A surface that mixes tyrosine rings, acidic side chains and glycine-rich loops poses a chemical problem: a binder has to cover the rings without leaving the nearby carboxylates and backbone groups short of polar partners. Here that surface belonged to a DUF4375 domain-containing protein from Flavobacteriaceae, and the binder was a nanobody. All structures and binding effects below were inferred by computation, not observed.

Target sequence: MENLISKALKKEQNAIIEITKFPDGGAAGYYDLGYILTQIIYRIGENDFYKILKEIPKSERNGFEELIAVGLEYGDNDYNGEMDNKRIETEFPKLFEILNK

Starting nanobody: QVQLQESGGGLVQPGGSLRLSCAASGSIFRIFIMGWYRQAPGKQREQVATITKYGRTNYADSVKGRFTISRDNAKNTVYLQMNSLKPEDTAVYYCNADRPISYRYTEESWGQGTQVTVSS

Co-folded model of the target and the binder:
């Protein structure tokens, strides 16, 4: 996982796809996977993530919206010790649009 | 705290069907995942099926294609449609709910269980 995160932060498309397919191991692993994905989006920025996502075939985009939604609602992306409670529609509107087109 | 109430268990013949229901009450805000577990006498409790509030499901291999989990978020109720029942499905079925309290901390809640018996 650490190697995949490093590559994803360098905007490598295949690493981002592999993260969305990573075995989650159940409920707790699913929370962590969503959080990892939103951390990557915040670090590289929505616009750069959008450019990567545009190049990913629609057939490979399954699970992206769900994991982003999990990370925004249940993650701690501002490091205040609390869940973010944010919505993809408002926080990442460009990603929401392309994932629902 | 979350309280869970199961219903729909009973006695059926092999090949029959049952539908289990579980209603959540109490501190039901943000229940992320609900599911069904089962425990046969002398065995460990095992996961049968789970469903997230976004609709992602997981099934034990032994029930794939025969059982369907579904969820009504407005009612905070989870259902297990059990088809093509076999004697090996005989167990007490427990409803389970998990809600996050803070990042990495969750509250897990269990129902009392409902008996499912598959016998000729």

Numbering is sequential along each chain, with no antibody scheme. Each candidate was made from the best design so far, called the parent, and compared with it.

The first candidate carried Y103E in CDR3, where the tyrosine had rested against target Y35, G75 and D76. The mutation was predicted to impair binding. No reliable pose emerged, plausibly because a ring had given way to a negative charge beside target D76.

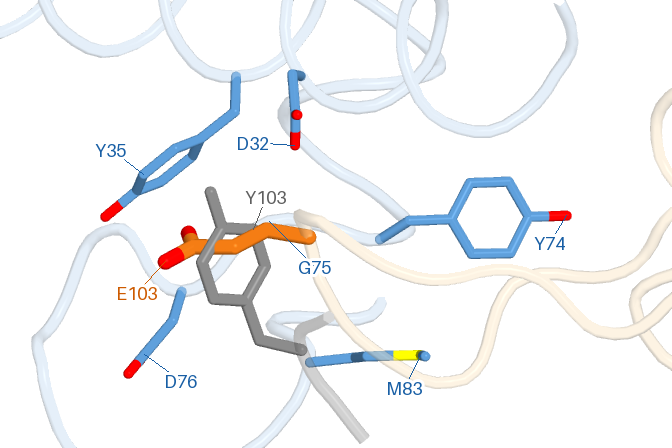
Y103E near target Y35, G75 and D76, with the old side chain gray, the new one orange and target residues blue. Each close-up shows one of several predicted models, with close polar atoms joined by dashes; the text counts only contacts that most of the models share.

T52K changed a CDR2 threonine that touched target Y30. The modelled interface was essentially unchanged, and the parent stayed. The lysine kept Y30, reached target E66 and formed a salt bridge with target D24. Binder Y54 and R56, however, lost contact with target V70 and Y30 respectively, which may have offset the gain.

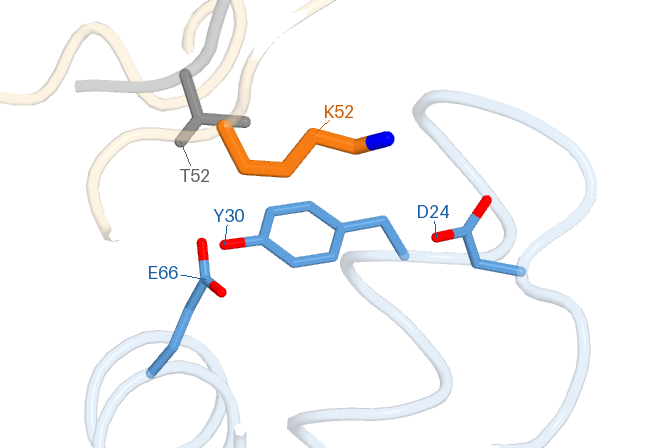
T52K with target D24, Y30 and E66.

Next came Y54W/R56V/S102Y. In CDR2, Y54 had lain against target E66, A69 and V70 and hydrogen-bonded to E73, while R56 had paired with target D24 and contacted Y30 and E66. S102 in CDR3 only grazed target G81 and M83. The modelled interface deteriorated, and the candidate could not be placed with confidence. Losing the arginine's salt bridge was one possible cause among the combined changes.

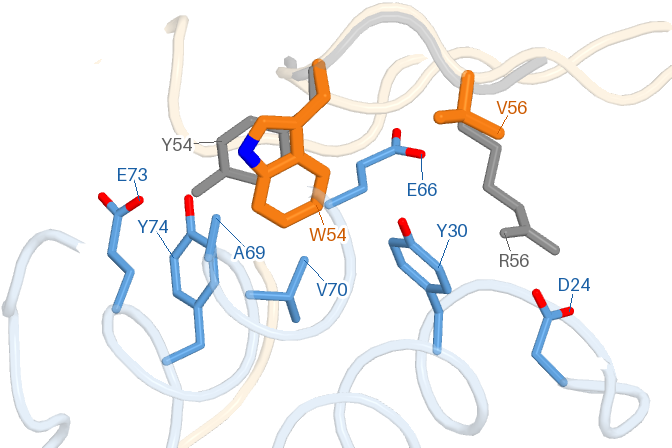
Y54W and R56V laid onto the parent's pose, near target D24, Y30, E66 and V70.

D98N altered a CDR3 aspartate that was hydrogen-bonded to target Y31. This was predicted to improve binding, and the candidate became the parent. The asparagine retained that bond, added one involving backbone and settled against Y31, while binder T50 and N58 gained contacts with target G26. A neutral amide, able to donate as well as accept hydrogen bonds, probably suited this acidic surface better than a carboxylate.

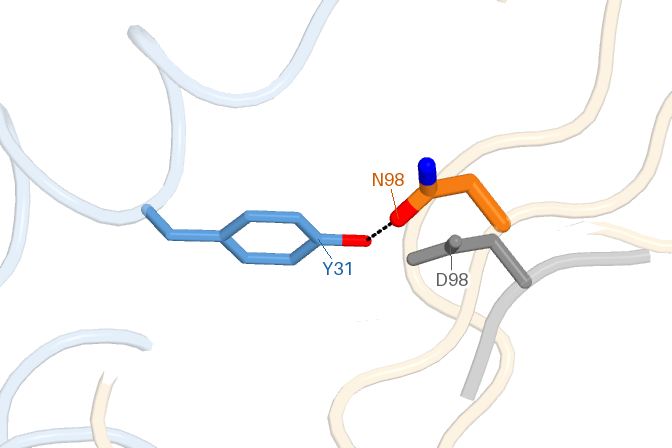
D98N beside target Y31.

F32V/Y103F/T106Q spanned CDR1 and CDR3. F32 had contacted target Y30, Y31, V70, E73 and Y74; Y103 now touched target Y35, Y74, G75, D76 and E82; and T106 leaned on target Y31. The modelled interface improved greatly, and all three mutations were carried forward. V32 kept Y30, Y31 and Y74, F103 kept Y35, G75 and D76, and Q106 stayed on Y31. Some contacts vanished, including a salt bridge from binder K53 to target E73. The contacts did not explain the gain, and no single mutation could be credited.

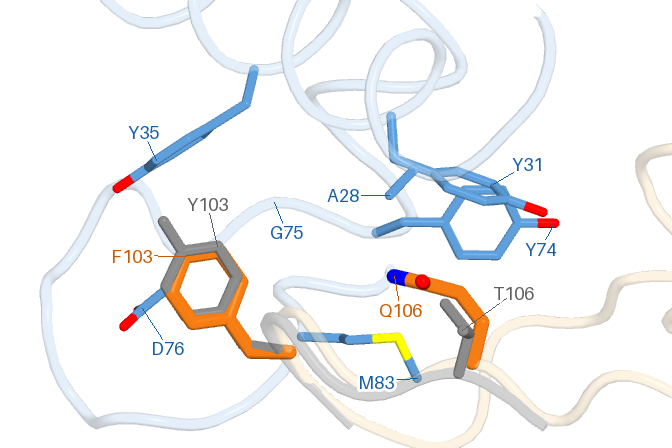
Y103F and T106Q with target Y31, Y35, G75 and D76.

F103V replaced the ring lying across target Y35, G75 and D76 with a small branched group. Predicted binding was severely impaired. Valine touched target D76, E82 and M83 but neither Y35 nor G75, suggesting that it could not cover the same patch.

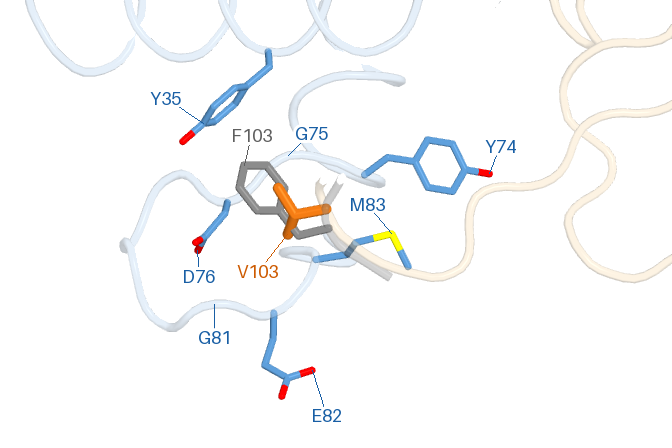
F103V with target Y35, G75, D76, E82 and M83.

In the parent of R56I/N98V/F103Y, R56 bonded to the backbone of target T20 and F22, paired with D24 and touched Y30 and E66. N98 held target Y31, and F103 covered its usual patch. The modelled interface deteriorated sharply, leaving no trustworthy pose. Tyrosine had been accommodated at 103 earlier, so suspicion fell mainly on the lost polar groups at 56 and 98.

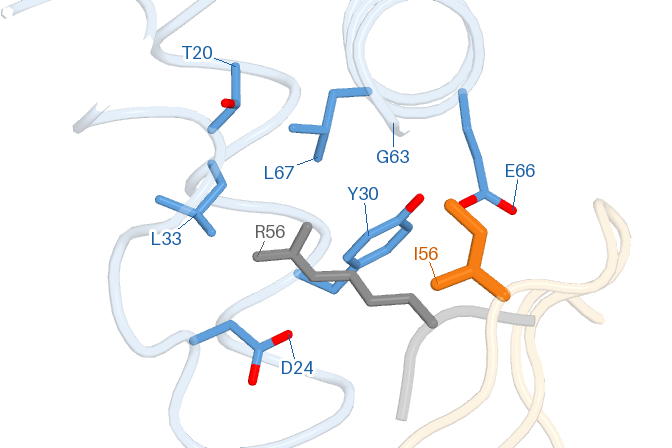
R56I near target T20, D24, Y30 and E66.

I33T/Y54L/S102T touched all three CDRs. I33 had nestled against target A27, Y30 and Y31, Y54 had met target E66 and V70, and S102 had brushed target M83. The combination was predicted to impair binding greatly, and its placement was uncertain. Reduced nonpolar coverage at 33 or 54 could have been responsible.

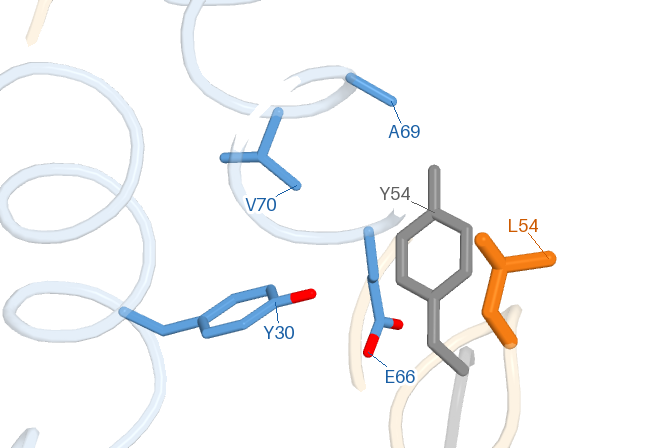
Y54L near target Y30, E66, A69 and V70.

With F103H, a smaller, more polar ring took over from the phenyl group on target Y35, G75 and D76. The modelled interface deteriorated, though less than with valine. Histidine reached the same residues, and binder Q106 gained target A28, so lost contacts were not the explanation. The patch may have preferred a broader, less polar face.

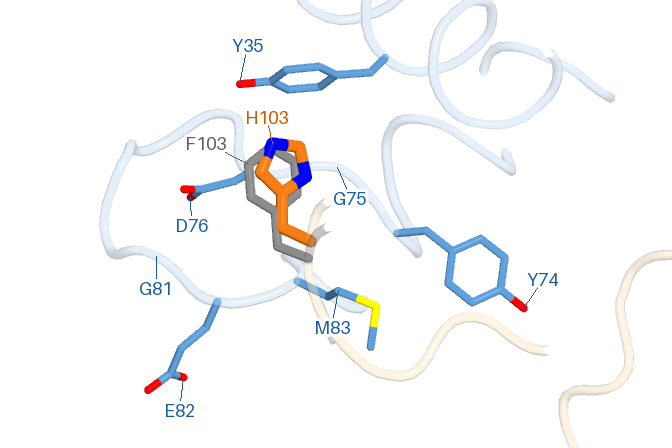
F103H with target Y35, G75 and D76.

The next candidate was T52D/P100F/F103S. T52 had touched target Y30 and hydrogen-bonded to E66, P100 in CDR3 had sat against target Y31 and Y74, and F103 against Y35, G75 and D76. A large impairment of binding was predicted, with no dependable pose. An acid near E66, a lost proline constraint and a missing ring were all plausible liabilities.

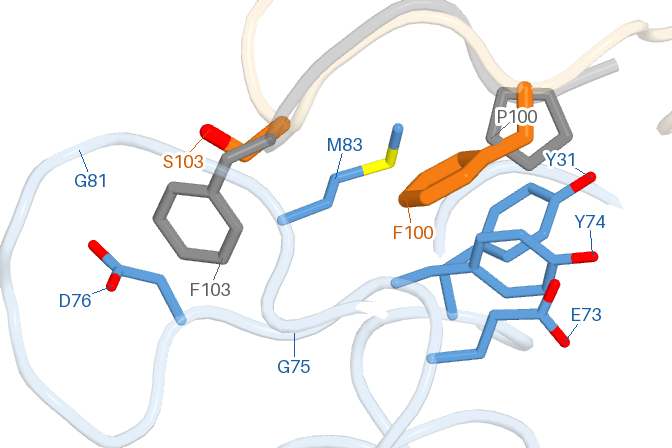
F103S and P100F laid onto the parent's pose, near target Y31, Y74, G75 and D76.

T52V exchanged a hydroxyl for a methyl on the threonine that met target Y30 and E66. The modelled interface deteriorated markedly. Valine still touched Y30 but could not hydrogen-bond to E66, and binder R56 also lost its packing against E66. Since lysine had been tolerated in an earlier parent, the position probably needed a hydrogen-bond donor more than a particular shape.

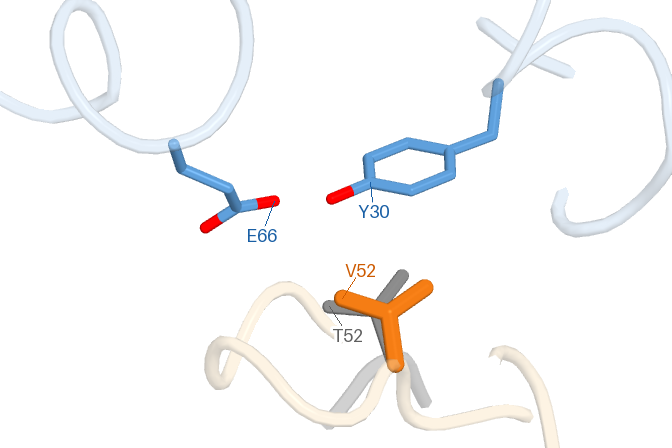
T52V with target Y30 and E66.

F103W enlarged the ring over target Y35, G75 and D76. Predicted binding stayed about level, and the parent was retained. Tryptophan kept those partners and extended to target Y74, G81 and E82. There appeared to be room for a larger aromatic group, but little reward for it.

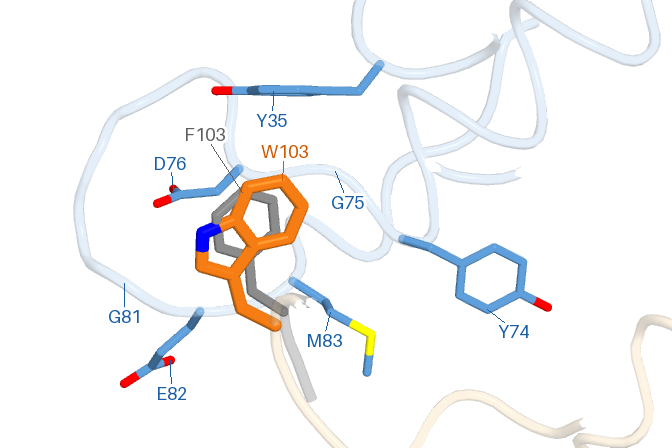
F103W with target Y35, Y74, G75, D76, G81 and E82.

F103L offered the same Y35, G75 and D76 patch a bulky aliphatic side chain in place of the ring. It was predicted to impair binding severely. Leucine touched only target D76 and G81, missing Y35 and G75 as valine had. Hydrophobicity alone seemed unable to substitute for a flat aromatic face.

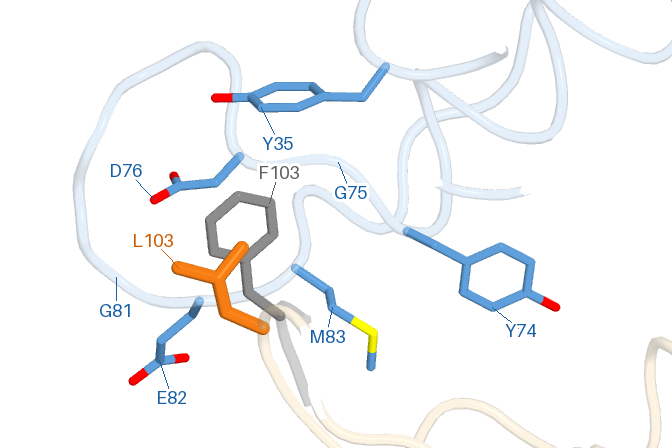
F103L with target Y35, G75, D76 and G81.

R99I changed a CDR3 arginine that made only glancing contact with target Y31. The modelled interface improved, and this candidate became the parent. Isoleucine had no persistent target contact, so any benefit was probably indirect, perhaps from a β-branched residue steadying the loop between N98 and P100.

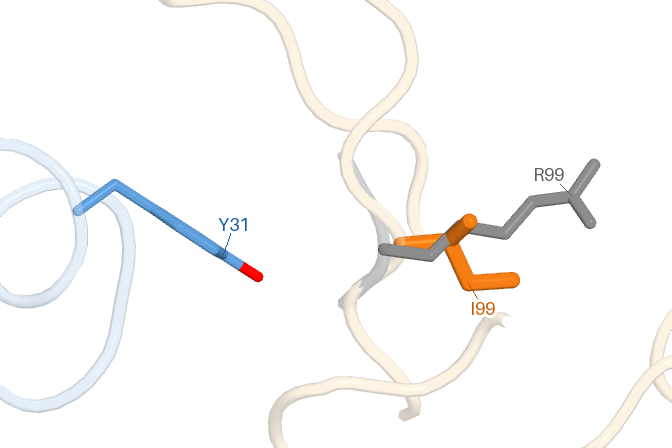
R99I near target Y31.

T50P/R56G/F103I altered CDR2 and CDR3. T50 had rested on target G26 and bonded to its backbone, R56 had engaged target T20, F22, D24, Y30 and E66, and F103 had covered Y35, G75 and D76. Binding was predicted to be greatly impaired, and no convincing pose was found. Each mutation removed an interacting group, so the cost could not be apportioned.

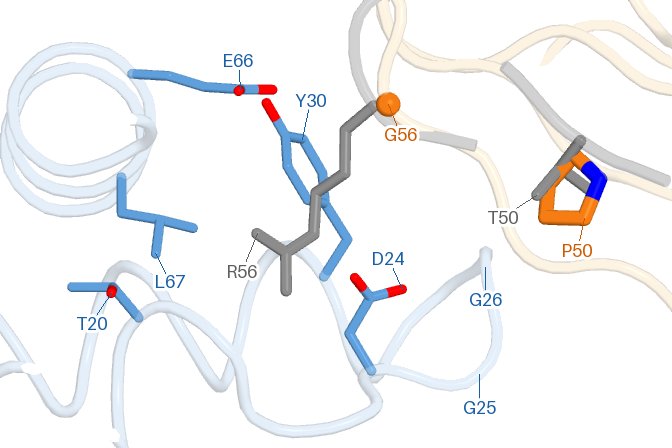
R56G and T50P laid onto the parent's pose, near target T20, D24, G26, Y30 and E66.

In Y54G/N98I/Q106K, the outgoing Y54 had contacted target E66 and V70, while N98 and Q106 had both met target Y31. The modelled interface deteriorated substantially. G54 made only a backbone hydrogen bond with E66, I98 left Y31 for target A27, and K106 touched target A28 and Y31. Binder R104 also lost its salt bridge to target D32. These losses may have acted together.

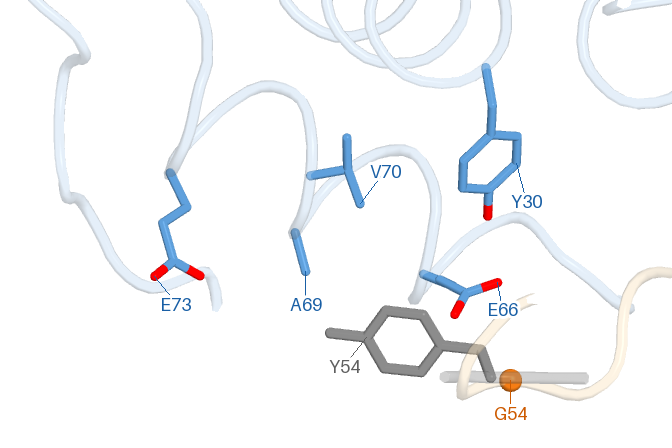
Y54G near target Y30, E66, A69 and V70.

The best design overall was therefore F32V/D98N/R99I/Y103F/T106Q. Its modelled interface was greatly improved over the start and was predicted with confidence.

Final nanobody: QVQLQESGGGLVQPGGSLRLSCAASGSIFRIVIMGWYRQAPGKQREQVATITKYGRTNYADSVKGRFTISRDNAKNTVYLQMNSLKPEDTAVYYCNANIPISFRYQEESWGQGTQVTVSS

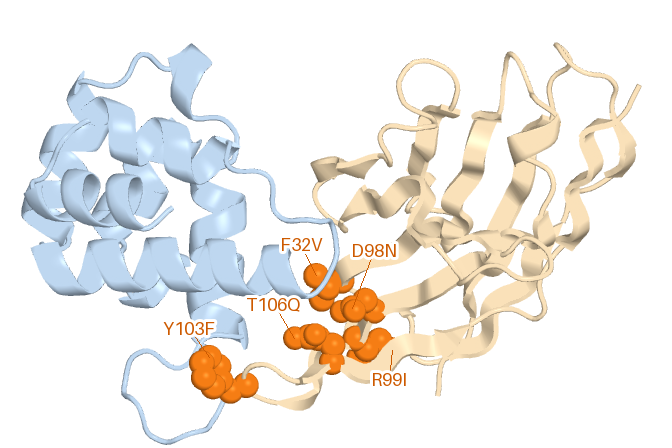
The final complex, with the target pale blue, the binder pale orange and side chains that differ from the start as orange spheres.

The predictions favored a binder that covered the target's tyrosines and supplied hydrogen-bond donors to its acidic edges. Single mutations gave the clearest guidance. Binder position 103 needed an aromatic ring over target Y35, G75 and D76, with phenylalanine and tryptophan comparable and histidine poorer. Position 52 favored a donor near target E66 or D24, position 98 a neutral amide against target Y31, and position 99 isoleucine over arginine.

Support for the rest came only from contacts and combined mutations. Binder V32, I33, P100 and Q106 covered the target's Y30, Y31 and Y74 cluster, and Y54 lay against target E66 and V70. Binder R56 and R104 paired with target D24 and D32 respectively, while Q47, T50 and N58 hydrogen-bonded to the target's D24–G26 loop. The models argued against aliphatic or acidic side chains at 103, a nonpolar one at 52 and a carboxylate at 98, and, less certainly, against giving up R56 or Y54. Extra contacts alone did not ensure better predicted binding.